# Fitting a helical minibinder to TerB

The surface that the binder covers on the Prevotellaceae tellurite resistance protein TerB is built from helices and their connecting loops, with nonpolar side chains lying among charged ones. The binder is a helical miniprotein of 69 residues.

Target sequence: MQFNGLELSAIVKLAKAMVAVDGKVEKSELSVMALEMVKFGVNPDAGMDFWNLADALDFGHAIAVISAMNQEQKKYVTGYLATIMAADGEIADSEVTLWRLISTLANLPAMNIGEAITFWKNN

Starting binder sequence: MKLKLSPKDNNEVLEDKADEIYDLFENGSEEDIEDYEEQLIEADKNPELKEIAMIVRIAFLFFRDWYNQ

Modelled complex:
Amino acid sequence: MQFNGLELSAIVKLAKAMVAVDGKVEKSELSVMALEMVKFGVNPDAGMDFWNLADALDFGHAIAVISAMNQEQKKYVTGYLATIMAADGEIADSEVTLWRLISTLANLPAMNIGEAITFWKNN
Amino acid sequence: MKLKLSPKDNNEVLEDKADEIYDLFENGSEEDIEDYEEQLIEADKNPELKEIAMIVRIAFLFFRDWYNQ
């Protein structure tokens, strides 16, 4: 699945928000966010400017970018965020709340957390 | 810290590398961080290690961005 630099920046913005949602950043969530980014087809030789550009986006702009994606792209976003949320085997209420907010605002596919994680593992 | 890569590293080894990088940014000196990056750049020049070095480099760059905000 292919994503452009703006799309990657939006994904990173939302992932960073998910990792930091309760003010505590867990090692396992950071590790998952970093390693699983490879599934978006990133190539560091082509540049990683989307990391820095994510900081320049606000949440609403990131949502708008995600909302404009096709359904398969949205499944990838949904699975990635769910996998980060479940990284340490515990899911905080604040993470579920943010997950539902993002899903509603960006019109993400109707996948519960378990379905999204299963999709991510299989793809 | 000495970077050890194999072209056949699996997901468990990659998770260990992410933990290693996390600990590097939490506890390492600026010199330790720069040395690790230089080793990744050198590994990228080895065709046998390029793919695995790329994955580890993505994680390294992510953590560097995270800690240098």

All structures and binding changes here are computed rather than measured, reflecting how a structure prediction model rates each variant's interface. Each design is made from the parent sequence, the best one so far, and compared with it.

## The faces of helices 1 and 3

The first design combines F62K and D65S in binder helix 3 and scores below the starting sequence. An aromatic ring gives way to a positive charge and an acid to a small polar group, but neither binder docks reliably in the model, so contacts cannot explain the result. Both mutations are dropped.

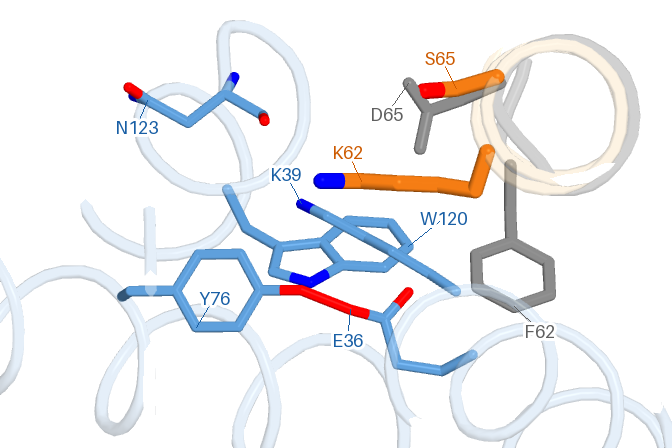
F62K and D65S near target E36, K39, Y76, W120 and N123, with the old binder overlaid on the new pose, old side chains gray, new ones orange and target residues blue. Here and below, any dashes link polar atoms that lie close in one sampled model; some don't hold up in repeat predictions, and the text doesn't count them.

D19Y, in helix 1, is predicted to be neutral. The binder's placement remains uncertain with either the acid or the aromatic ring, and D19 stays.

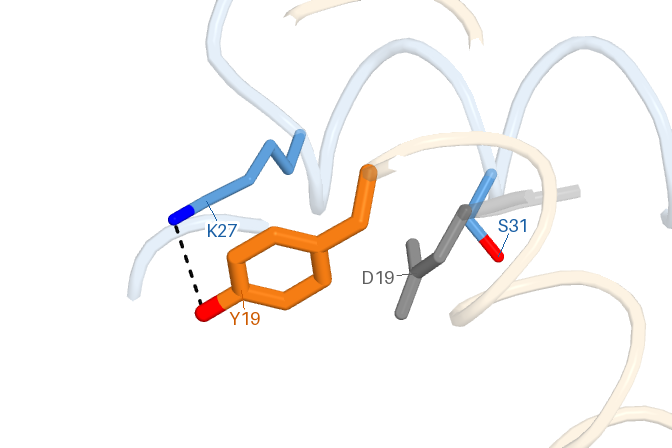
D19Y beside target K27 and S31.

Together, D19P in helix 1 and R57I and A59L in helix 3 are predicted to be harmful. There is still no dependable pose to interpret. Proline may disrupt the helix, though its effect cannot be separated from the others, and none is kept.

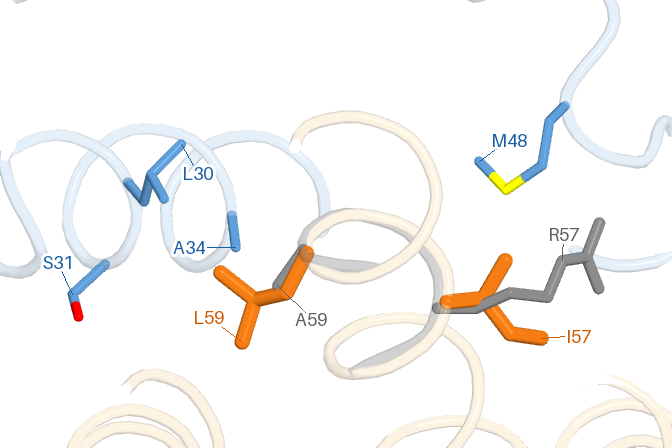
R57I and A59L near target L30, S31, A34 and M48, with the old binder overlaid on the new pose.

The helix 1 pair N11R and A18V scores above the start and becomes the parent sequence. A defined pose now appears: binder R11 lies against target L35 and forms a salt bridge with target E36, while binder V18 meets target S31 and L35. The longer charged arm and added nonpolar surface may both help seat the helix.

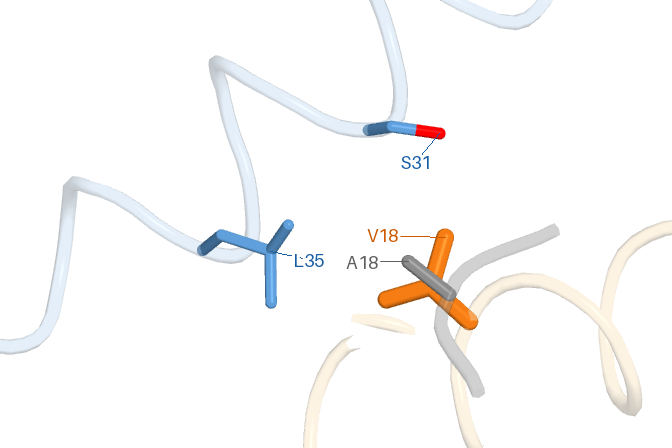
A18V beside target S31 and L35.

Further along helix 1, Y22E is predicted to be strongly beneficial and is carried forward. The tyrosine rests against target K27, whereas the glutamate has no lasting partner, and the binder shifts. Binder R11 exchanges its salt bridge for contact with target V32 and a hydrogen bond to the backbone of target A87. Binder V18 leaves target S31 and L35, and binder L14 reaches that serine. Removing the ring plausibly permits a better overall fit.

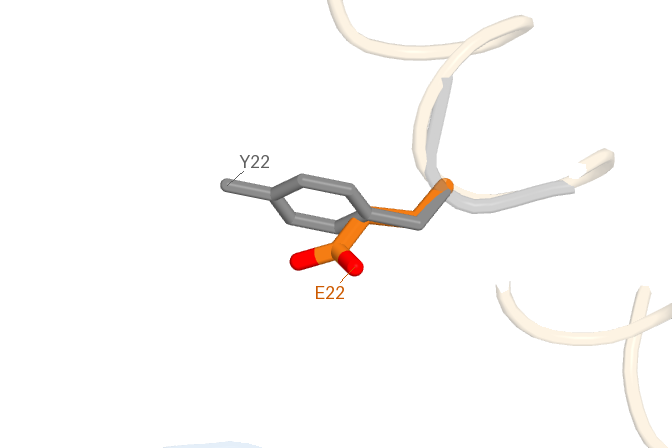
Y22E with the old binder overlaid on the new pose and no target residue near enough to draw.

## The target's nonpolar patch

A design with R11D in helix 1 and I55L and I58Y in helix 3 scores far below the parent sequence and is discarded. Binder D11 touches target L35 but lacks the arginine's hydrogen bonds to target S28 and A87. Position 55 keeps its neighbours, target A34, L35 and V38. The larger binder Y58 gives up target W51 and hydrogen bonds to the backbone of target V42 and N43. Binder L61 also loses target W51, and binder D65 loses its salt bridge to target K16. The charge reversal, the added bulk or both could be responsible.

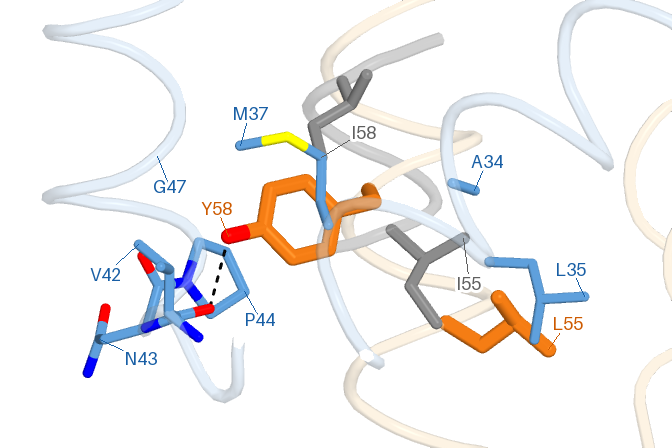
I58Y and I55L among target A34, L35, M37, V42, N43, P44 and G47.

F63L, in helix 3, is predicted to be helpful and joins the parent sequence. Phenylalanine touches target V25 and L30, and leucine only L30, but binder E15 gains a backbone hydrogen bond with target S31. The smaller side chain may let the neighbouring helix settle while preserving a nonpolar contact.

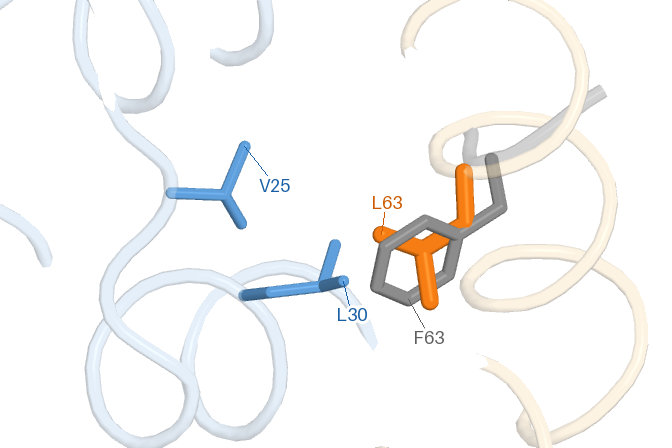
F63L beside target V25 and L30.

With L14S in helix 1, the design scores below the parent sequence, so leucine stays. Leucine contacts target S31 and L35, while serine reaches only S31. A likely cost is the loss of nonpolar character, which could matter to the binder's own packing as well as to the interface.

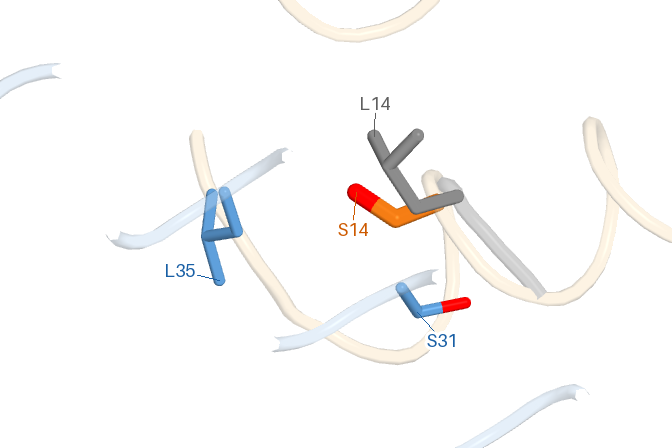
L14S beside target S31 and L35.

## Along helix 3 and its neighbours

E51L, early in helix 3, is predicted to be harmless but brings no gain and is set aside. Glutamate lies against target V38, whereas leucine only grazes target V38 and P44, probably burying little of its surface. The salt bridge from binder D65 to target K16 also disappears, without an evident net cost.

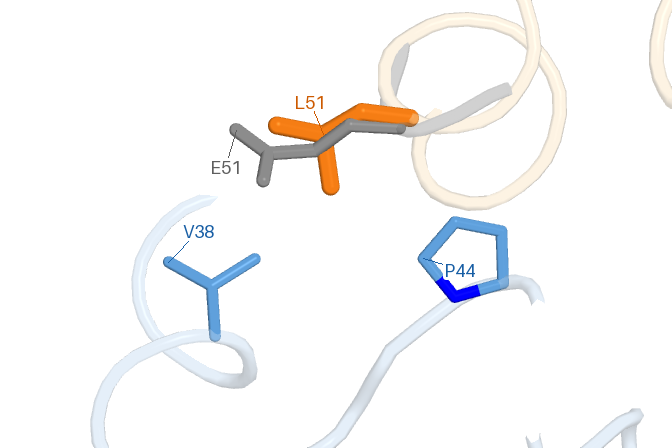
E51L near target V38 and P44.

Pairing R57K with F62I in helix 3 is predicted to be highly deleterious, and neither is retained. Binder R57 only brushes target M48, while K57 meets target P44 and forms a salt bridge with target D45. Binder F62 nestles among target K16, V19, V25, L30, M33 and W51. Isoleucine keeps only W51 of these and moves toward target A34, M37 and M48. The whole pose shifts, returning binder R11 and V18 to contacts they had before Y22E. This suggests that the ring helps hold the binder in register, although the design does not isolate it.

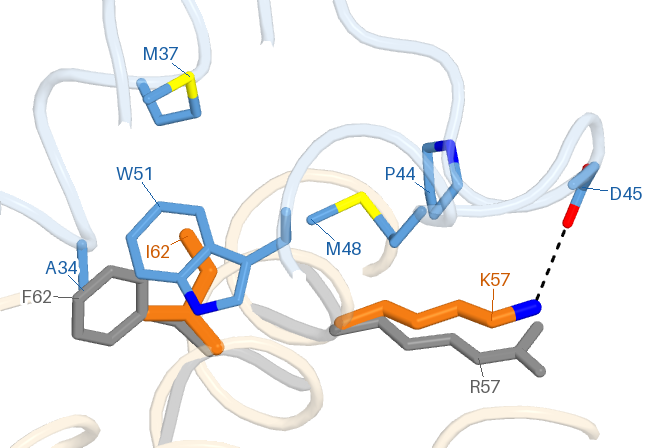
F62I and R57K near target A34, M37, P44, D45, M48 and W51, with the old binder overlaid on the new pose.

The combination of D9P in a loop, D44M in helix 2 and E51L in helix 3 scores above the parent sequence, and all three are carried forward. Position 9 skims target L35 before and after, and binder L51 again makes only glancing contacts. Binder D44 hardly reaches target P44, but methionine settles against target M48. Binder E15 loses its hydrogen bond with target S31. Since E51L alone is neutral, the new nonpolar contact or a loop stiffened by proline is the likelier source of the gain.

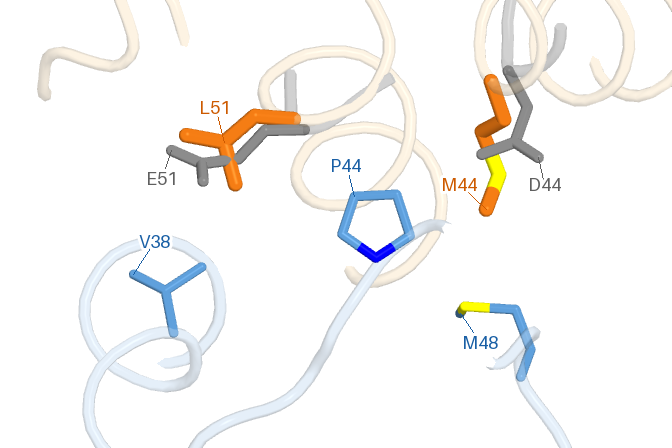
E51L and D44M near target V38, P44 and M48.

Introducing I55A, L63V and D65K along helix 3 is predicted to be very harmful, leaving the parent sequence in place. Binder I55 spans target A34, L35 and V38, of which alanine retains only L35, and binder V63 scarcely reaches target L30. Lysine at position 65 swaps a salt bridge with target K16 for one with target D55. Despite new hydrogen bonds to target S28, binder M44 loses target M48, and binder K50 loses target P44 and D45. The polar gains seem unable to offset the thinner packing.

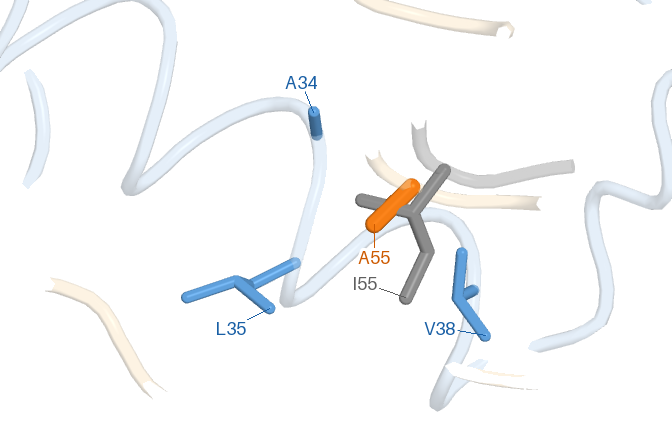
I55A beside target A34, L35 and V38.

## The target loop around V25

E22R, in helix 1, scores level with the parent sequence and is not adopted. Glutamate now lies just within reach of target V25, and arginine hydrogen bonds to that residue's backbone. Tolerance of either charge supports the inference that Y22E helps mainly by removing tyrosine.

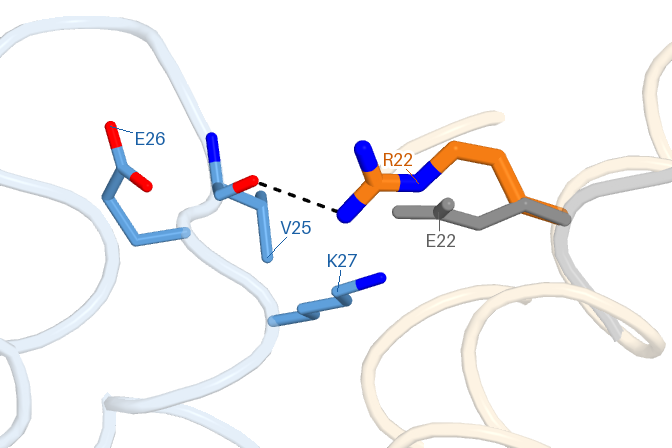
E22R near target V25, E26 and K27.

Late in helix 3, F62V, D65E and W66P together score far below the parent sequence and are rejected. Valine loses the phenylalanine's contacts with target K16 and V19, while binder E65 preserves the salt bridge to target K16. Binder W66 covers target A20, G23, K24 and V25, but proline makes no persistent contact and may distort the helix. Losing aromatic surface is a plausible cause, though no single mutation can be blamed.

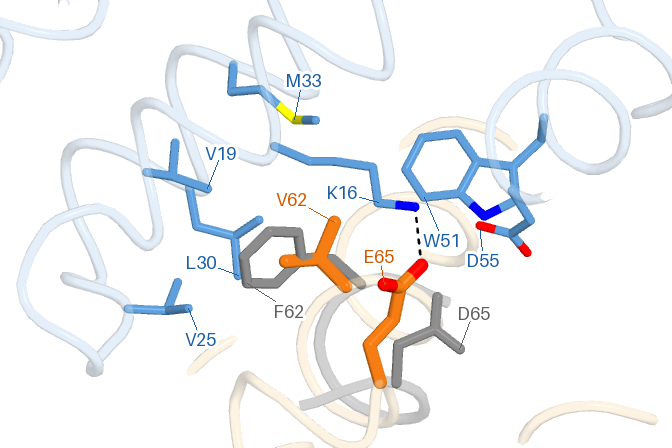
F62V and D65E among target K16, V19, V25, L30, M33, W51 and D55.

## The flanks at target V38, K27 and S31

L51K, in helix 3, is predicted to be neutral, and leucine remains. Lysine rests on target V38, which leucine only brushes. With acidic, nonpolar and basic residues faring alike, this position appears permissive.

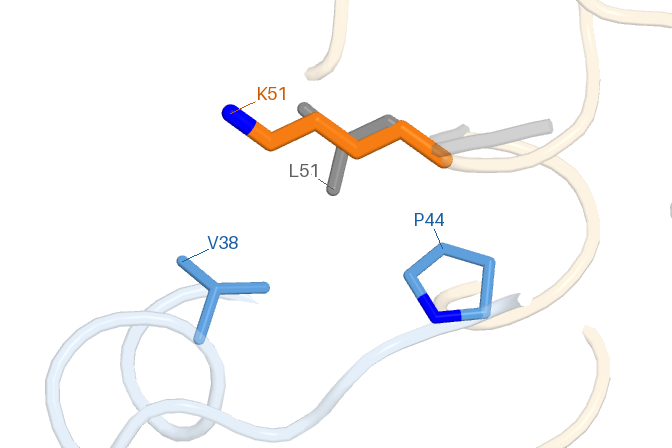
L51K near target V38 and P44.

Lengthening a helix 1 acid with D19E is predicted to be harmless, without improving on the parent sequence. Both acids lie against target K27 and pair with its charge, so the extra reach seems unnecessary. Binder E15 regains its backbone hydrogen bond with target S31, but D19 is retained.

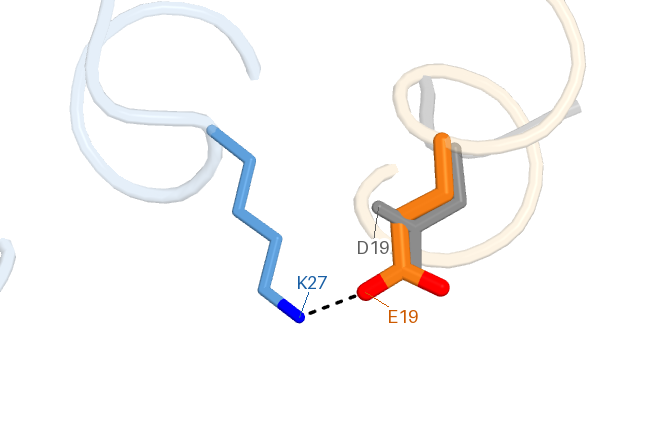
D19E beside target K27.

L14V, also in helix 1, scores about the same as the parent sequence and is not taken up. Like serine, valine keeps target S31 and loses target L35, so that lost contact alone cannot explain the L14S result. Nonpolar character appears to matter more here than length.

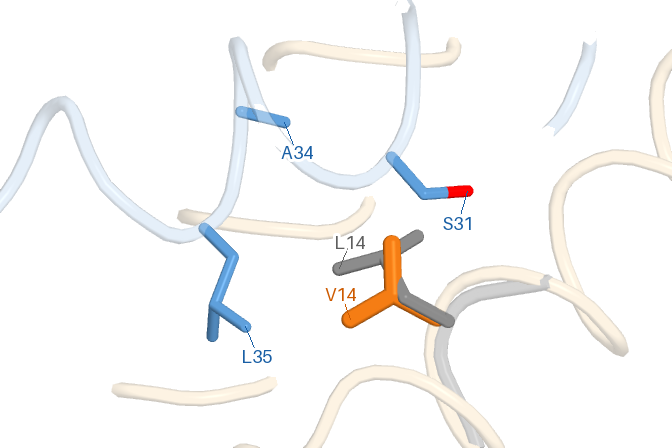
L14V near target S31, A34 and L35.

## The whole interface

The best design overall is the one produced by adding D9P, D44M and E51L to N11R, A18V, Y22E and F63L. It scores far above the start and has a confidently predicted interface.

Final binder sequence: MKLKLSPKPNREVLEDKVDEIEDLFENGSEEDIEDYEEQLIEAMKNPELKLIAMIVRIAFLFLRDWYNQ

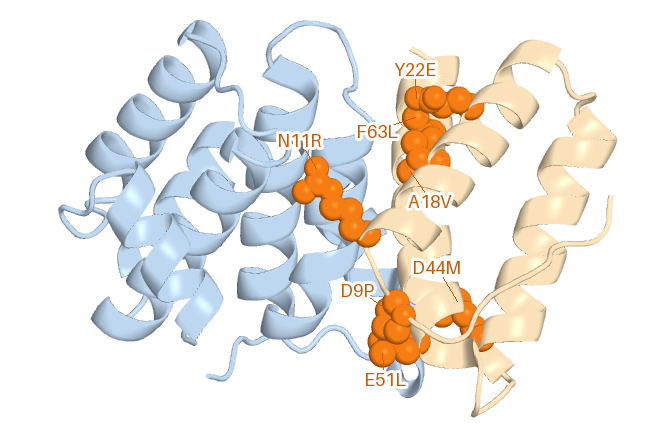
The final complex, with the target pale blue, the binder pale orange and side chains that differ from the start as orange spheres.

The predictions favor a broad nonpolar face on binder helix 3. Aromatic F62 sits among target K16, V19, V25, L30 and W51, with binder W66 covering the adjacent loop. Aliphatic residues at binder positions 55 and 58 cover the target helix from A34 to V38, and leucine is preferred to phenylalanine at 63, against target L30. Binder M44 and M54 extend this face to target M48 and the stretch from V42 to P44.

On binder helix 1, the favored arrangement has R11 reaching the backbone of target A87, nonpolar residues at 14 and 18, and glutamate or arginine at 22. Modelled salt bridges join binder D19, K50 and D65 to target K27, D45 and K16, respectively. Either acid serves at binder position 19, and position 51 accepts varied chemistry.

The predictions disfavor tyrosine at binder position 22 and serine at 14. Less certainly, because the mutations come in groups, they argue against an acid at 11, tyrosine at 58, proline within the helices, smaller side chains than I55 and L63, and loss of the aromatic rings at 62 and 66.